User: I have these two sequences to study.
Target, an acetyltransferase family protein from Eubacteriales: MKFEIKHFSDLTSSEVYSIARVRANVFILEQNILDEEDLDGIDLDAYHVFLKDEDIIAYCRILKPGAAYKDASIGRVLVAKEHRKKGIAEKMMIEAVKFIFEEMNENSITISAQEYVSRLYESIGFVKIGEVYDEVGIPHIKMTLVK
Starting binder, a nanobody: QVQLVESGGGSVQAGGSLRLSCAASGNTSSISVFGWFRQAPGKEREGVAALNVKLGLTYYADSVKGRFTVSLDNAKNTVYLQMNSLKPEDTALYYCAAAGYPETNNRGDLSNYQYWGQGTQVTVSA

In silico complex, binder last:
């Protein structure tokens, strides 16, 4: 299983299209997130993590410190519906964390996780901070991981 | 349930080495972190070393950095503590610990650990 990690400037036009399509399918069409723009302009200076099998079947976005939080962050975590419950998200998150710590030389990560997947992130080492809150109509919790 | 059994303790002169082992059994696939703790007479139990199983992230107390190394043998479900350049101050009862989910980002924090061994004594003579 080989994840690709590319800064936006290194994505091909086909990859940009495929990322936009898979995010729209999951976050807009499946999850009905209509209150905020999915393509939020932050993508242009982010690292994009994805697994392809012809199409993108798993994806997340790595944000530099200062973009969403003081820390680096991971967001837009998805696995295509037909590929779920196979441990792909865990493997992808491990690769993303390693990139942040080893390639970006950061020491801390903060994420806003959908609550129902927070146990997965805990199993990797993330720690819950604060209380559950609503984000775009979906329960979330802030989580951190320190190197 | 997870069971932890320590071994490898003993007596050694200052400057010597010991290797502690902690064999894990039961539902070991649920473990995300292993820790080594110690308690010297009259002192509180303190974190010595820890290892995140998934990421390989480690923790070492300042007093042991460069002298102690934590490692894991996944095939044997056994975590090790290699203790080099031992000092009389390292004399303590050493405990192996494990957890499925951390409660804090400090891997040396007692509150992060659900499962504990019974301990193995390390005595370092001057």
């Amino acid at each position: 299983m080989k994840f690709e990690i590319k800064h936006f400037s290194d994505l091909t036009s086909s990859e940009v299209y495929s990322i936009a399509r898979v995010r729209a399918n999951v976050f807009i069409l499946e999850q009905n997130i209509l209150d905020e723009e999915d393509l939020d302009g932050i993508d242009l200076d982010a690292y994009h993590v994805f697994l392809k099998d012809e199409d993108i079947i798993a994806y997340c976005r790595i944000l530099k410190p200062g973009a969403a939080y003081k820390d680096a962050s991971i967001g837009r975590v998805l696995v295509a519906k037909e590929h779920r419950k196979k441990g792909i998200a865990e493997k992808m998150m491990i690769e993303a964390v390693k990139f942040i710590f080893e390639e970006m030389n950061e020491n801390s990560i903060t994420i806003s996780a959908q609550e129902y997947v927070s146990r997965l992130y805990e199993s990797i080492g993330f720690v819950k901070i604060g209380e559950v809150y609503d984000e775009v109509g979906i329960p979330h919790i802030k989580m951190t991981l320190v190197k | 349930q997870v069971q932890l059994v320590e071994s490898g303790g003993g007596s050694v002169q200052a400057g010597g080495s010991l290797r502690l082992s902690c064999a894990a059994s039961g539902n070991t696939s649920s473990i995300s972190v292993f820790g080594w703790f110690r308690q010297a007479p009259g002192k509180e139990r303190e974190g010595v070393a820890a290892l995140n199983v998934k990421l390989g992230l480690t923790y070492y107390a300042d007093s042991v950095k460069g002298r102690f190394t934590v490692s894991l043998d996944n095939a044997k479900n056994t975590v090790y503590l290699q203790m080099n350049s031992l000092k009389p101050e390292d004399t303590a009862l050493y405990y192996c610990a494990a957890a499925g989910y951390p409660e804090t980002n400090n891997r040396g924090d007692l509150s992060n650990y659900q499962y504990w061994g019974q301990g193995t004594q390390v005595t370092v003579s001057a």
Where do they meet?

Advisor: The nanobody uses its CDR2 and CDR3 loops. In CDR2, Leu55 sits in a greasy patch of target residues Ile94, Val97, Ile124 and Leu145, Leu57 lies against Phe101 and Lys147, Lys54 forms a salt bridge with Glu90, and Asn52 hydrogen-bonds to the backbone of Ile124. In CDR3, Tyr101 meets Arg119, Glu122 and Ser123, Pro102 touches Gly125 and Val127, Asn105 hydrogen-bonds to Thr144 and to the backbone of Val146, and Arg107 also hydrogen-bonds to that backbone. Residues are numbered sequentially along each chain, not by an antibody scheme. The structures and the effects on binding are all computed, from a model's scoring of the predicted interface; none is measured.

User: Take Pro102Ile/Asn105Ser, two changes in CDR3. What happens?

Advisor: This mutant shows a large predicted loss, so the parent stays as it was. Pro102 touches Gly125 and Val127, while Asn105 bonds to Thr144 and the Val146 backbone. With Ile102 and Ser105, the model no longer places the binder reliably. Serine is polar but shorter than asparagine, which may cost those hydrogen bonds, though the pair cannot be separated here.

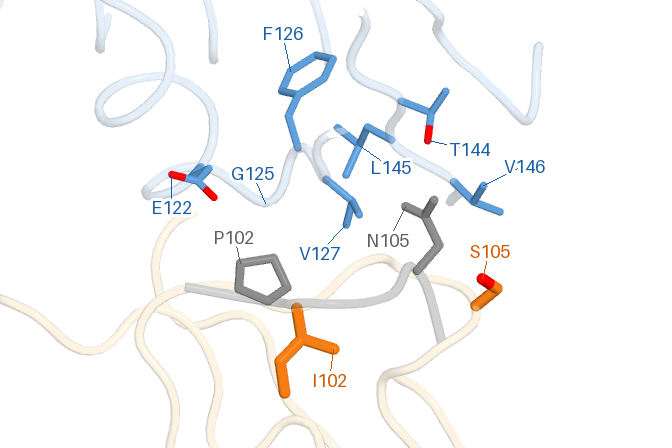
Pro102Ile/Asn105Ser laid onto the parent's pose near target residues Gly125, Val127, Thr144 and Val146, with old side chains gray, new ones orange and the target's blue. Each close-up shows one of several predicted models, with close polar atoms joined by dashes; the text follows the consensus of the predictions, so the two can differ.

User: And Asn105Pro alone?

Advisor: It is predicted to bind far worse, and the parent is kept. Again the model finds no dependable placement. Proline's side chain has no polar group, so it cannot replace asparagine's hydrogen bonds to Thr144 and the Val146 backbone. That is the likely reason, and here no second change confuses the picture.

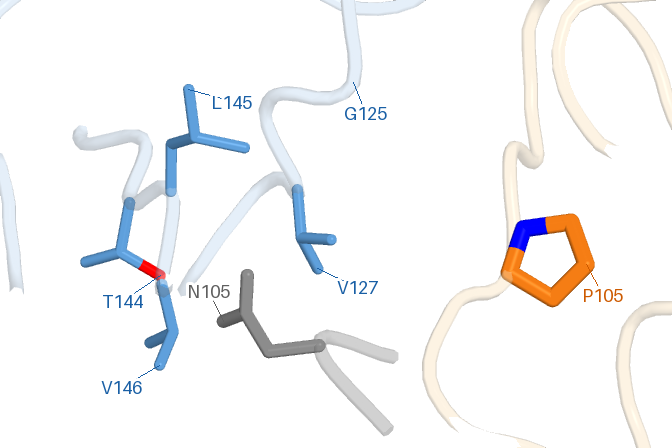
Asn105Pro laid onto the parent's pose, near target residues Val127, Thr144, Leu145 and Val146.

User: What about Thr104Ser/Leu110Glu, also in CDR3?

Advisor: This mutant is predicted to be beneficial and becomes the parent. The contacts do not explain why. Residue 104 grazes Val127 both before and after, residue 110 has no lasting contact with the target in either design, and Asn105 even loses its contact with Val127. The credit belongs to the pair.

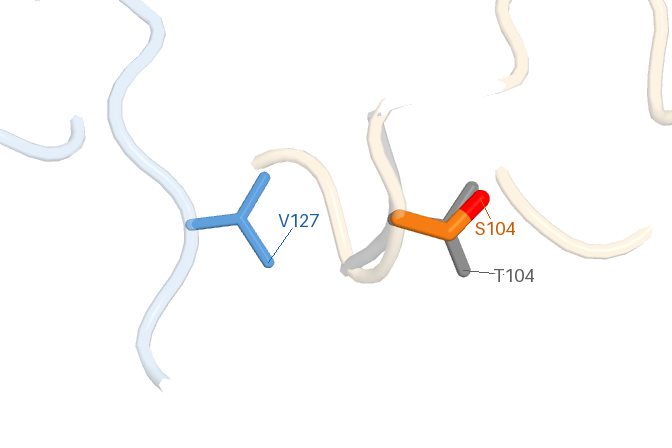
Thr104Ser beside target residue Val127.

User: Now Lys54Ile/Tyr101Phe, one change in CDR2 and one in CDR3?

Advisor: Predicted binding is much weaker, so both changes are dropped. Lys54 pairs with Glu90 and hydrogen-bonds to Ser123. Ile54 gives up both and rests on Ile94 and Ile124 instead. Phe101 still touches Glu122, as Tyr101 does. The lost charge pairing is a plausible cause, since isoleucine cannot answer a negative glutamate, but Tyr101Phe may contribute.

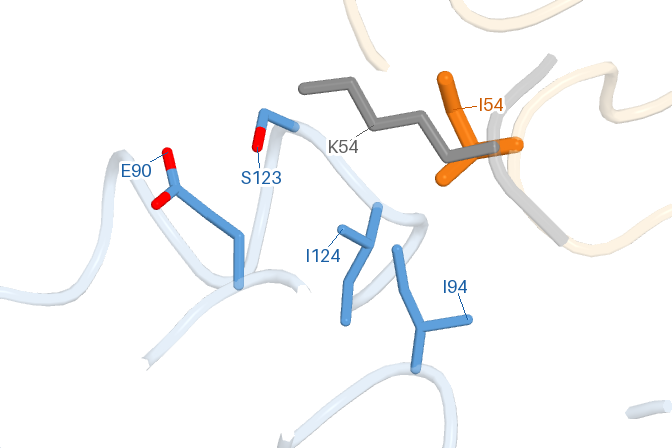
Lys54Ile near target residues Glu90, Ile94, Ser123 and Ile124.

User: How does Pro102Leu do by itself?

Advisor: It brings a predicted gain and is carried forward. The direct contacts do not account for it, because Leu102 touches Gly125 and Val127 more lightly than Pro102 does. Elsewhere, Ser32 in CDR1 gains a hydrogen bond to the backbone of Ser123, and Asn105 shifts from Leu145 to Val127. The new hydrogen bond may help.

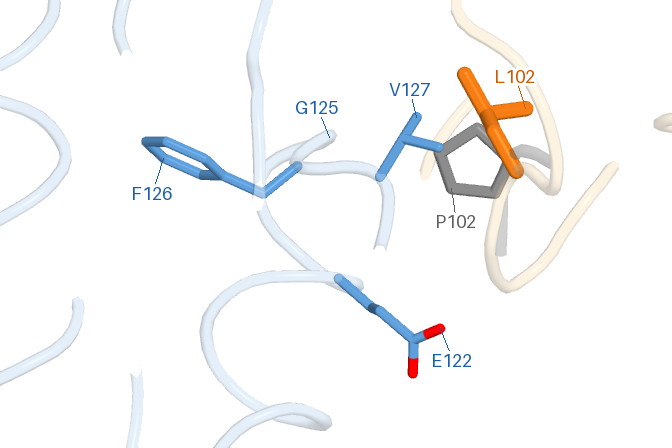
Pro102Leu near target residues Glu122, Gly125, Phe126 and Val127.

User: Next, Thr28Val/Gly100Val, in CDR1 and CDR3?

Advisor: The mutant is predicted to bind better, and it is the new parent. Residue 28 stays clear of the target throughout. Gly100 skims Glu122 and Ser123; Val100 also reaches Arg119, lightly. Leu102 now settles against Val127. Valine offers more nonpolar surface than glycine, which may help, but the two changes are not tested apart.

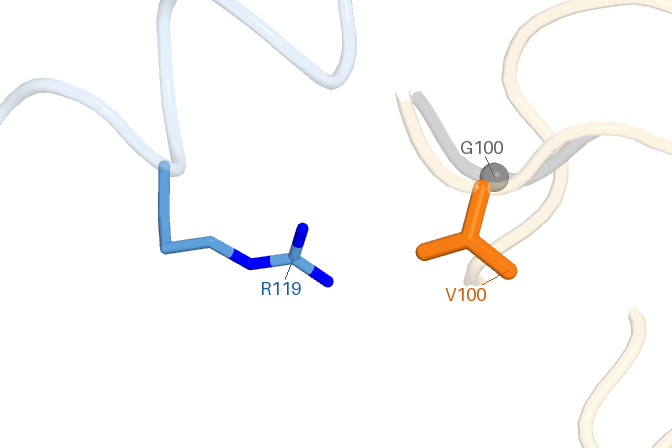
Gly100Val near target residue Arg119.

User: Phe34Tyr/Asn106Asp, in CDR1 and CDR3?

Advisor: It is predicted to be neutral, so the parent remains. Neither position has a lasting contact with the target before or after the change. The added hydroxyl at 34 and the negative charge at 106 therefore have no direct partner there, which fits the flat result.

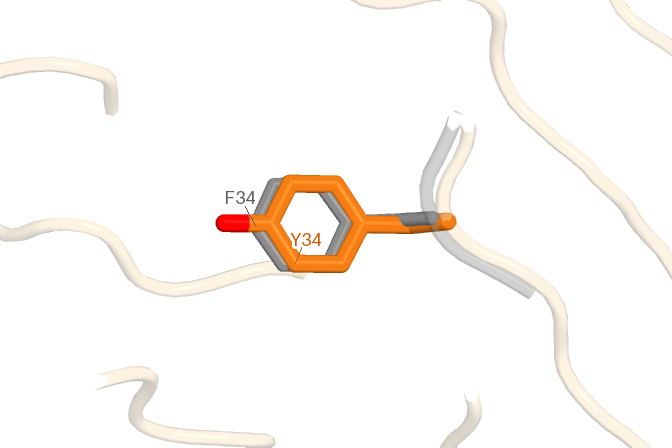
Phe34Tyr, with no target residue close enough to be drawn.

User: Leu55Phe/Asn105Asp, in CDR2 and CDR3?

Advisor: A large predicted loss, and the parent is unchanged. Leu55 fills the patch of Ile94, Val97, Ile124 and Leu145, and Asn105 makes its hydrogen bonds to Thr144 and the Val146 backbone. The mutant has no trustworthy placement. Phenylalanine is bulkier than leucine and aspartate adds a negative charge; either could be at fault.

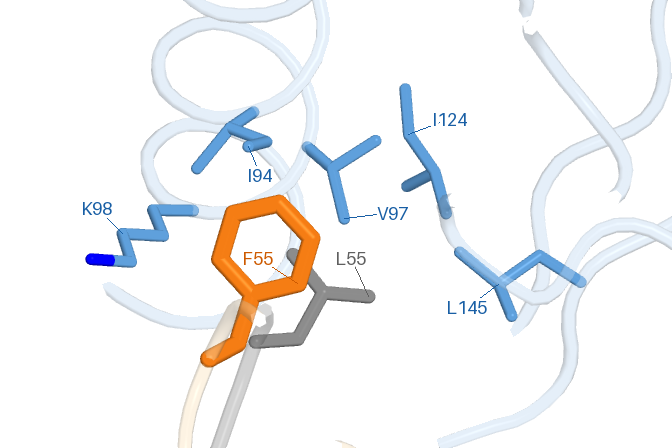
Leu55Phe laid onto the parent's pose, near target residues Ile94, Val97, Ile124 and Leu145.

User: Arg107Tyr, in CDR3?

Advisor: It is predicted to bind worse, and Arg107 stays. Arg107 hydrogen-bonds to the backbone of Val146, whereas Tyr107 keeps no lasting contact. Ser32 also loses its hydrogen bonds to the backbones of Glu122 and Ser123. Lys54 gains Ile124 and Leu102 gains Gly125, but these seem not to compensate for the lost bonding.

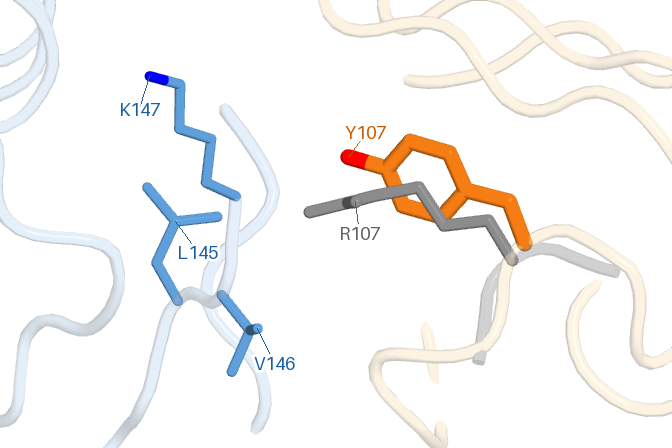
Arg107Tyr near target residues Leu145, Val146 and Lys147.

User: Ser29Arg/Glu103Lys/Gly108Leu, one change in CDR1 and two in CDR3?

Advisor: Predicted binding is stronger, and all three changes are carried forward. Residues 29 and 108 have no lasting contact with the target, and residue 103 only brushes Val127 before and after. The differences lie elsewhere: Lys54 gains contact with Ile124, Tyr59 with Lys147 and Leu102 with Gly125, while Asn105 loses Val127. Those gains may contribute, but no single change can claim them.

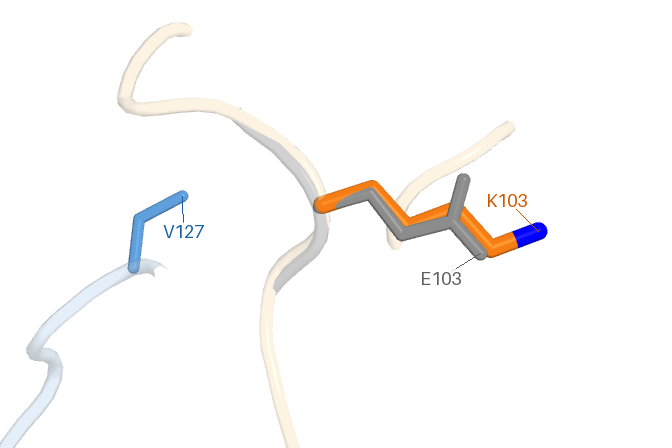
Glu103Lys beside target residue Val127.

User: Phe34Tyr/Gln114Lys, in CDR1 and near the end of CDR3?

Advisor: The prediction is neutral again, so the parent is kept. Neither residue has a lasting contact with the target in either design. Ser32 does lose its hydrogen bonds to the backbones of Glu122 and Ser123, yet the prediction hardly moves. Those bonds therefore look less critical than their number suggests.

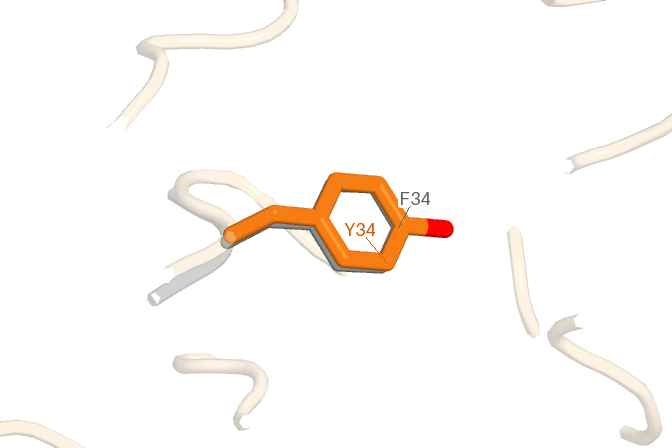
Phe34Tyr, with no target residue close enough to be drawn.

User: Leu55Met/Leu102Ile/Ser104Asp, across CDR2 and CDR3?

Advisor: This mutant is predicted to be strongly deleterious, and none of it is kept. Met55 holds Ile94 and Val97 but loses Ile124. Ile102 holds Val127 but loses Gly125. Asp104 grazes Val127, as Ser104 does. Ser32's hydrogen bonds vanish too. Poorer filling of the nonpolar surface may be the cause, although Asp104 also places a charge beside a valine.

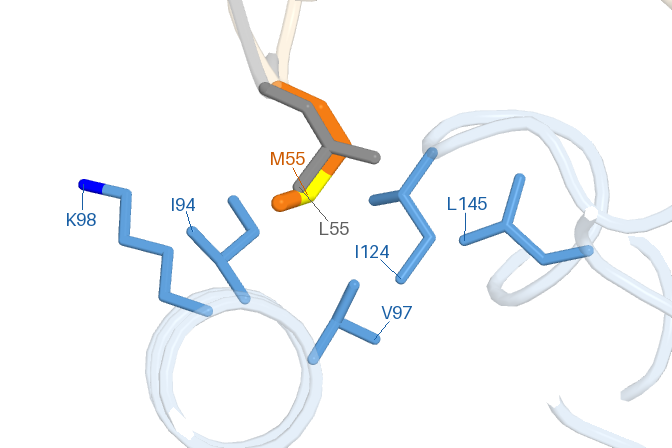
Leu55Met near target residues Ile94, Val97, Ile124 and Leu145.

User: Val100Tyr/Arg107Trp, both in CDR3?

Advisor: Predicted binding is far weaker, so the parent stands. Tyr100 grazes Glu122 much as Val100 does, and Trp107 still hydrogen-bonds to the Val146 backbone. That bond alone is evidently not enough. Leu102 loses Gly125 and Ser32 loses its hydrogen bonds, but the contacts only partly explain so large a drop.

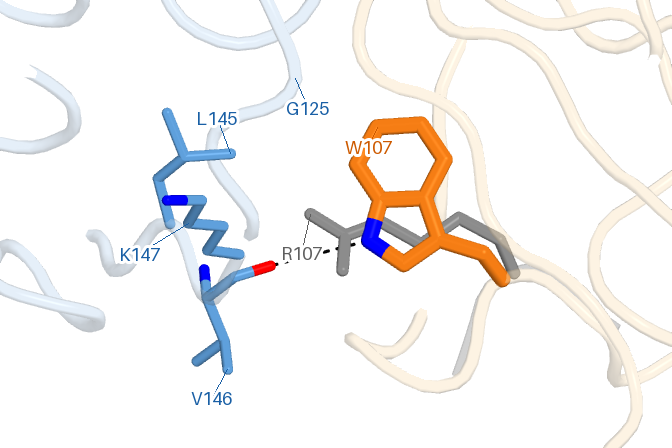
Arg107Trp near target residues Gly125, Leu145, Val146 and Lys147.

User: Asn105Leu alone?

Advisor: A predicted loss, plain rather than large, and Asn105 is retained. Leu105 lies against Val127, Thr144 and Val146, more residues than Asn105 does, and Leu55 gains Leu145. But leucine's nonpolar side chain cannot make the hydrogen bonds to Thr144 and the Val146 backbone, and that probably outweighs the added contact.

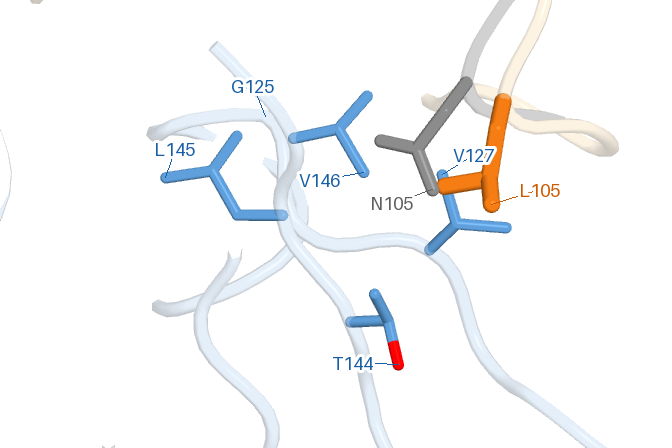
Asn105Leu near target residues Val127, Thr144, Leu145 and Val146.

User: Leu55Trp/Leu102Glu, in CDR2 and CDR3?

Advisor: It is predicted to bind far worse, and the parent is unchanged. The model gives no reliable placement. Leu55 touches Ile94, Val97 and Ile124, and Leu102 touches Gly125 and Val127. Tryptophan is much larger than leucine, and glutamate brings a charge to a nonpolar spot; both may hurt.

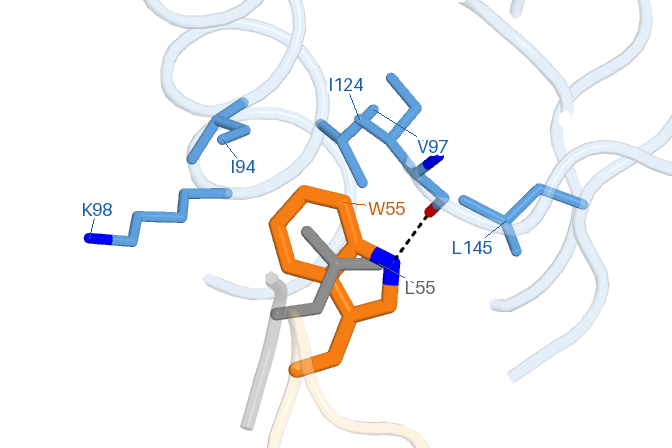
Leu55Trp laid onto the parent's pose, near target residues Ile94, Val97, Ile124 and Leu145.

User: Ser32Met/Leu55Thr/Tyr59Glu, one change in CDR1 and two in CDR2?

Advisor: Another large predicted loss, and all three changes are rejected. Met32 touches Ser123, Ile124 and Gly125 but gives up Ser32's hydrogen bonds. Thr55, smaller and more polar than leucine, only skims Ile94, Lys98 and Ile124. Glu59 loses Lys147, and Lys54 loses its salt bridge with Glu90. The weakened nonpolar contact at 55 is a likely contributor, not a proven one.

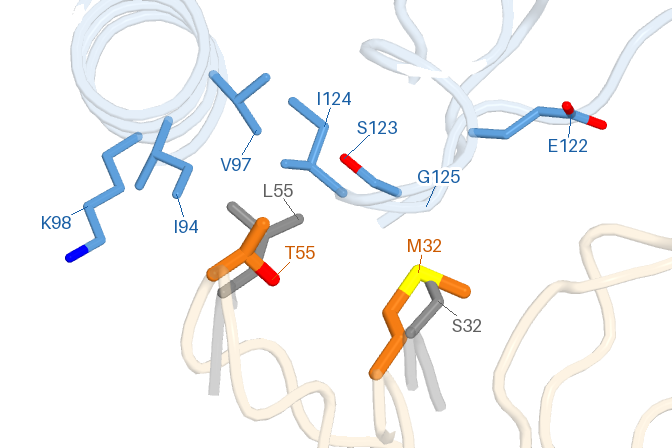
Ser32Met/Leu55Thr near target residues Ile94, Val97, Glu122, Ser123 and Ile124.

User: Which design comes out best, and what should I learn from it?

Advisor: The best design is the parent carrying Thr28Val, Ser29Arg, Gly100Val, Pro102Leu, Glu103Lys, Thr104Ser, Gly108Leu and Leu110Glu. Its predicted binding is far stronger than the starting design's.
Final binder: QVQLVESGGGSVQAGGSLRLSCAASGNVRSISVFGWFRQAPGKEREGVAALNVKLGLTYYADSVKGRFTVSLDNAKNTVYLQMNSLKPEDTALYYCAAAVYLKSNNRLDESNYQYWGQGTQVTVSA

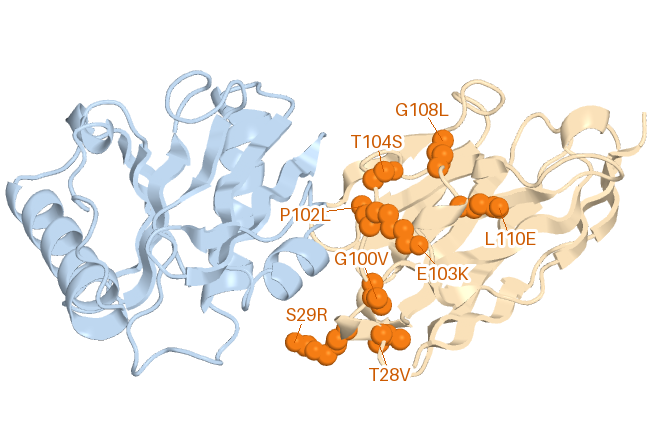
The whole final complex, with the target pale blue, the binder pale orange and the changed side chains as orange spheres.

For this target, the predictions favor keeping the anchors and adjusting around them. Asn105 is the clearest: proline and leucine each lose on their own, and serine and aspartate lose in pairs, so keep a side chain that can bond to both Thr144 and the Val146 backbone. Position 107 favors arginine over tyrosine; tryptophan also fails, but alongside another change. Position 55 seems to want leucine against Ile94, Val97 and Ile124, since phenylalanine, methionine, tryptophan and threonine all fail, though always in company. Position 54 probably needs lysine's positive charge facing Glu90.

At 102, leucine beats proline on its own beside Gly125 and Val127; isoleucine and glutamate appear only in losing combinations. Ser32's hydrogen bonds look helpful but dispensable. Avoid trading Asn105's hydrogen bonds for greasy contact, and be wary of charge at 102 or a different size or polarity at 55. Changes away from the contacts can accompany predicted gains, but here they came in groups, so their separate worth remains open.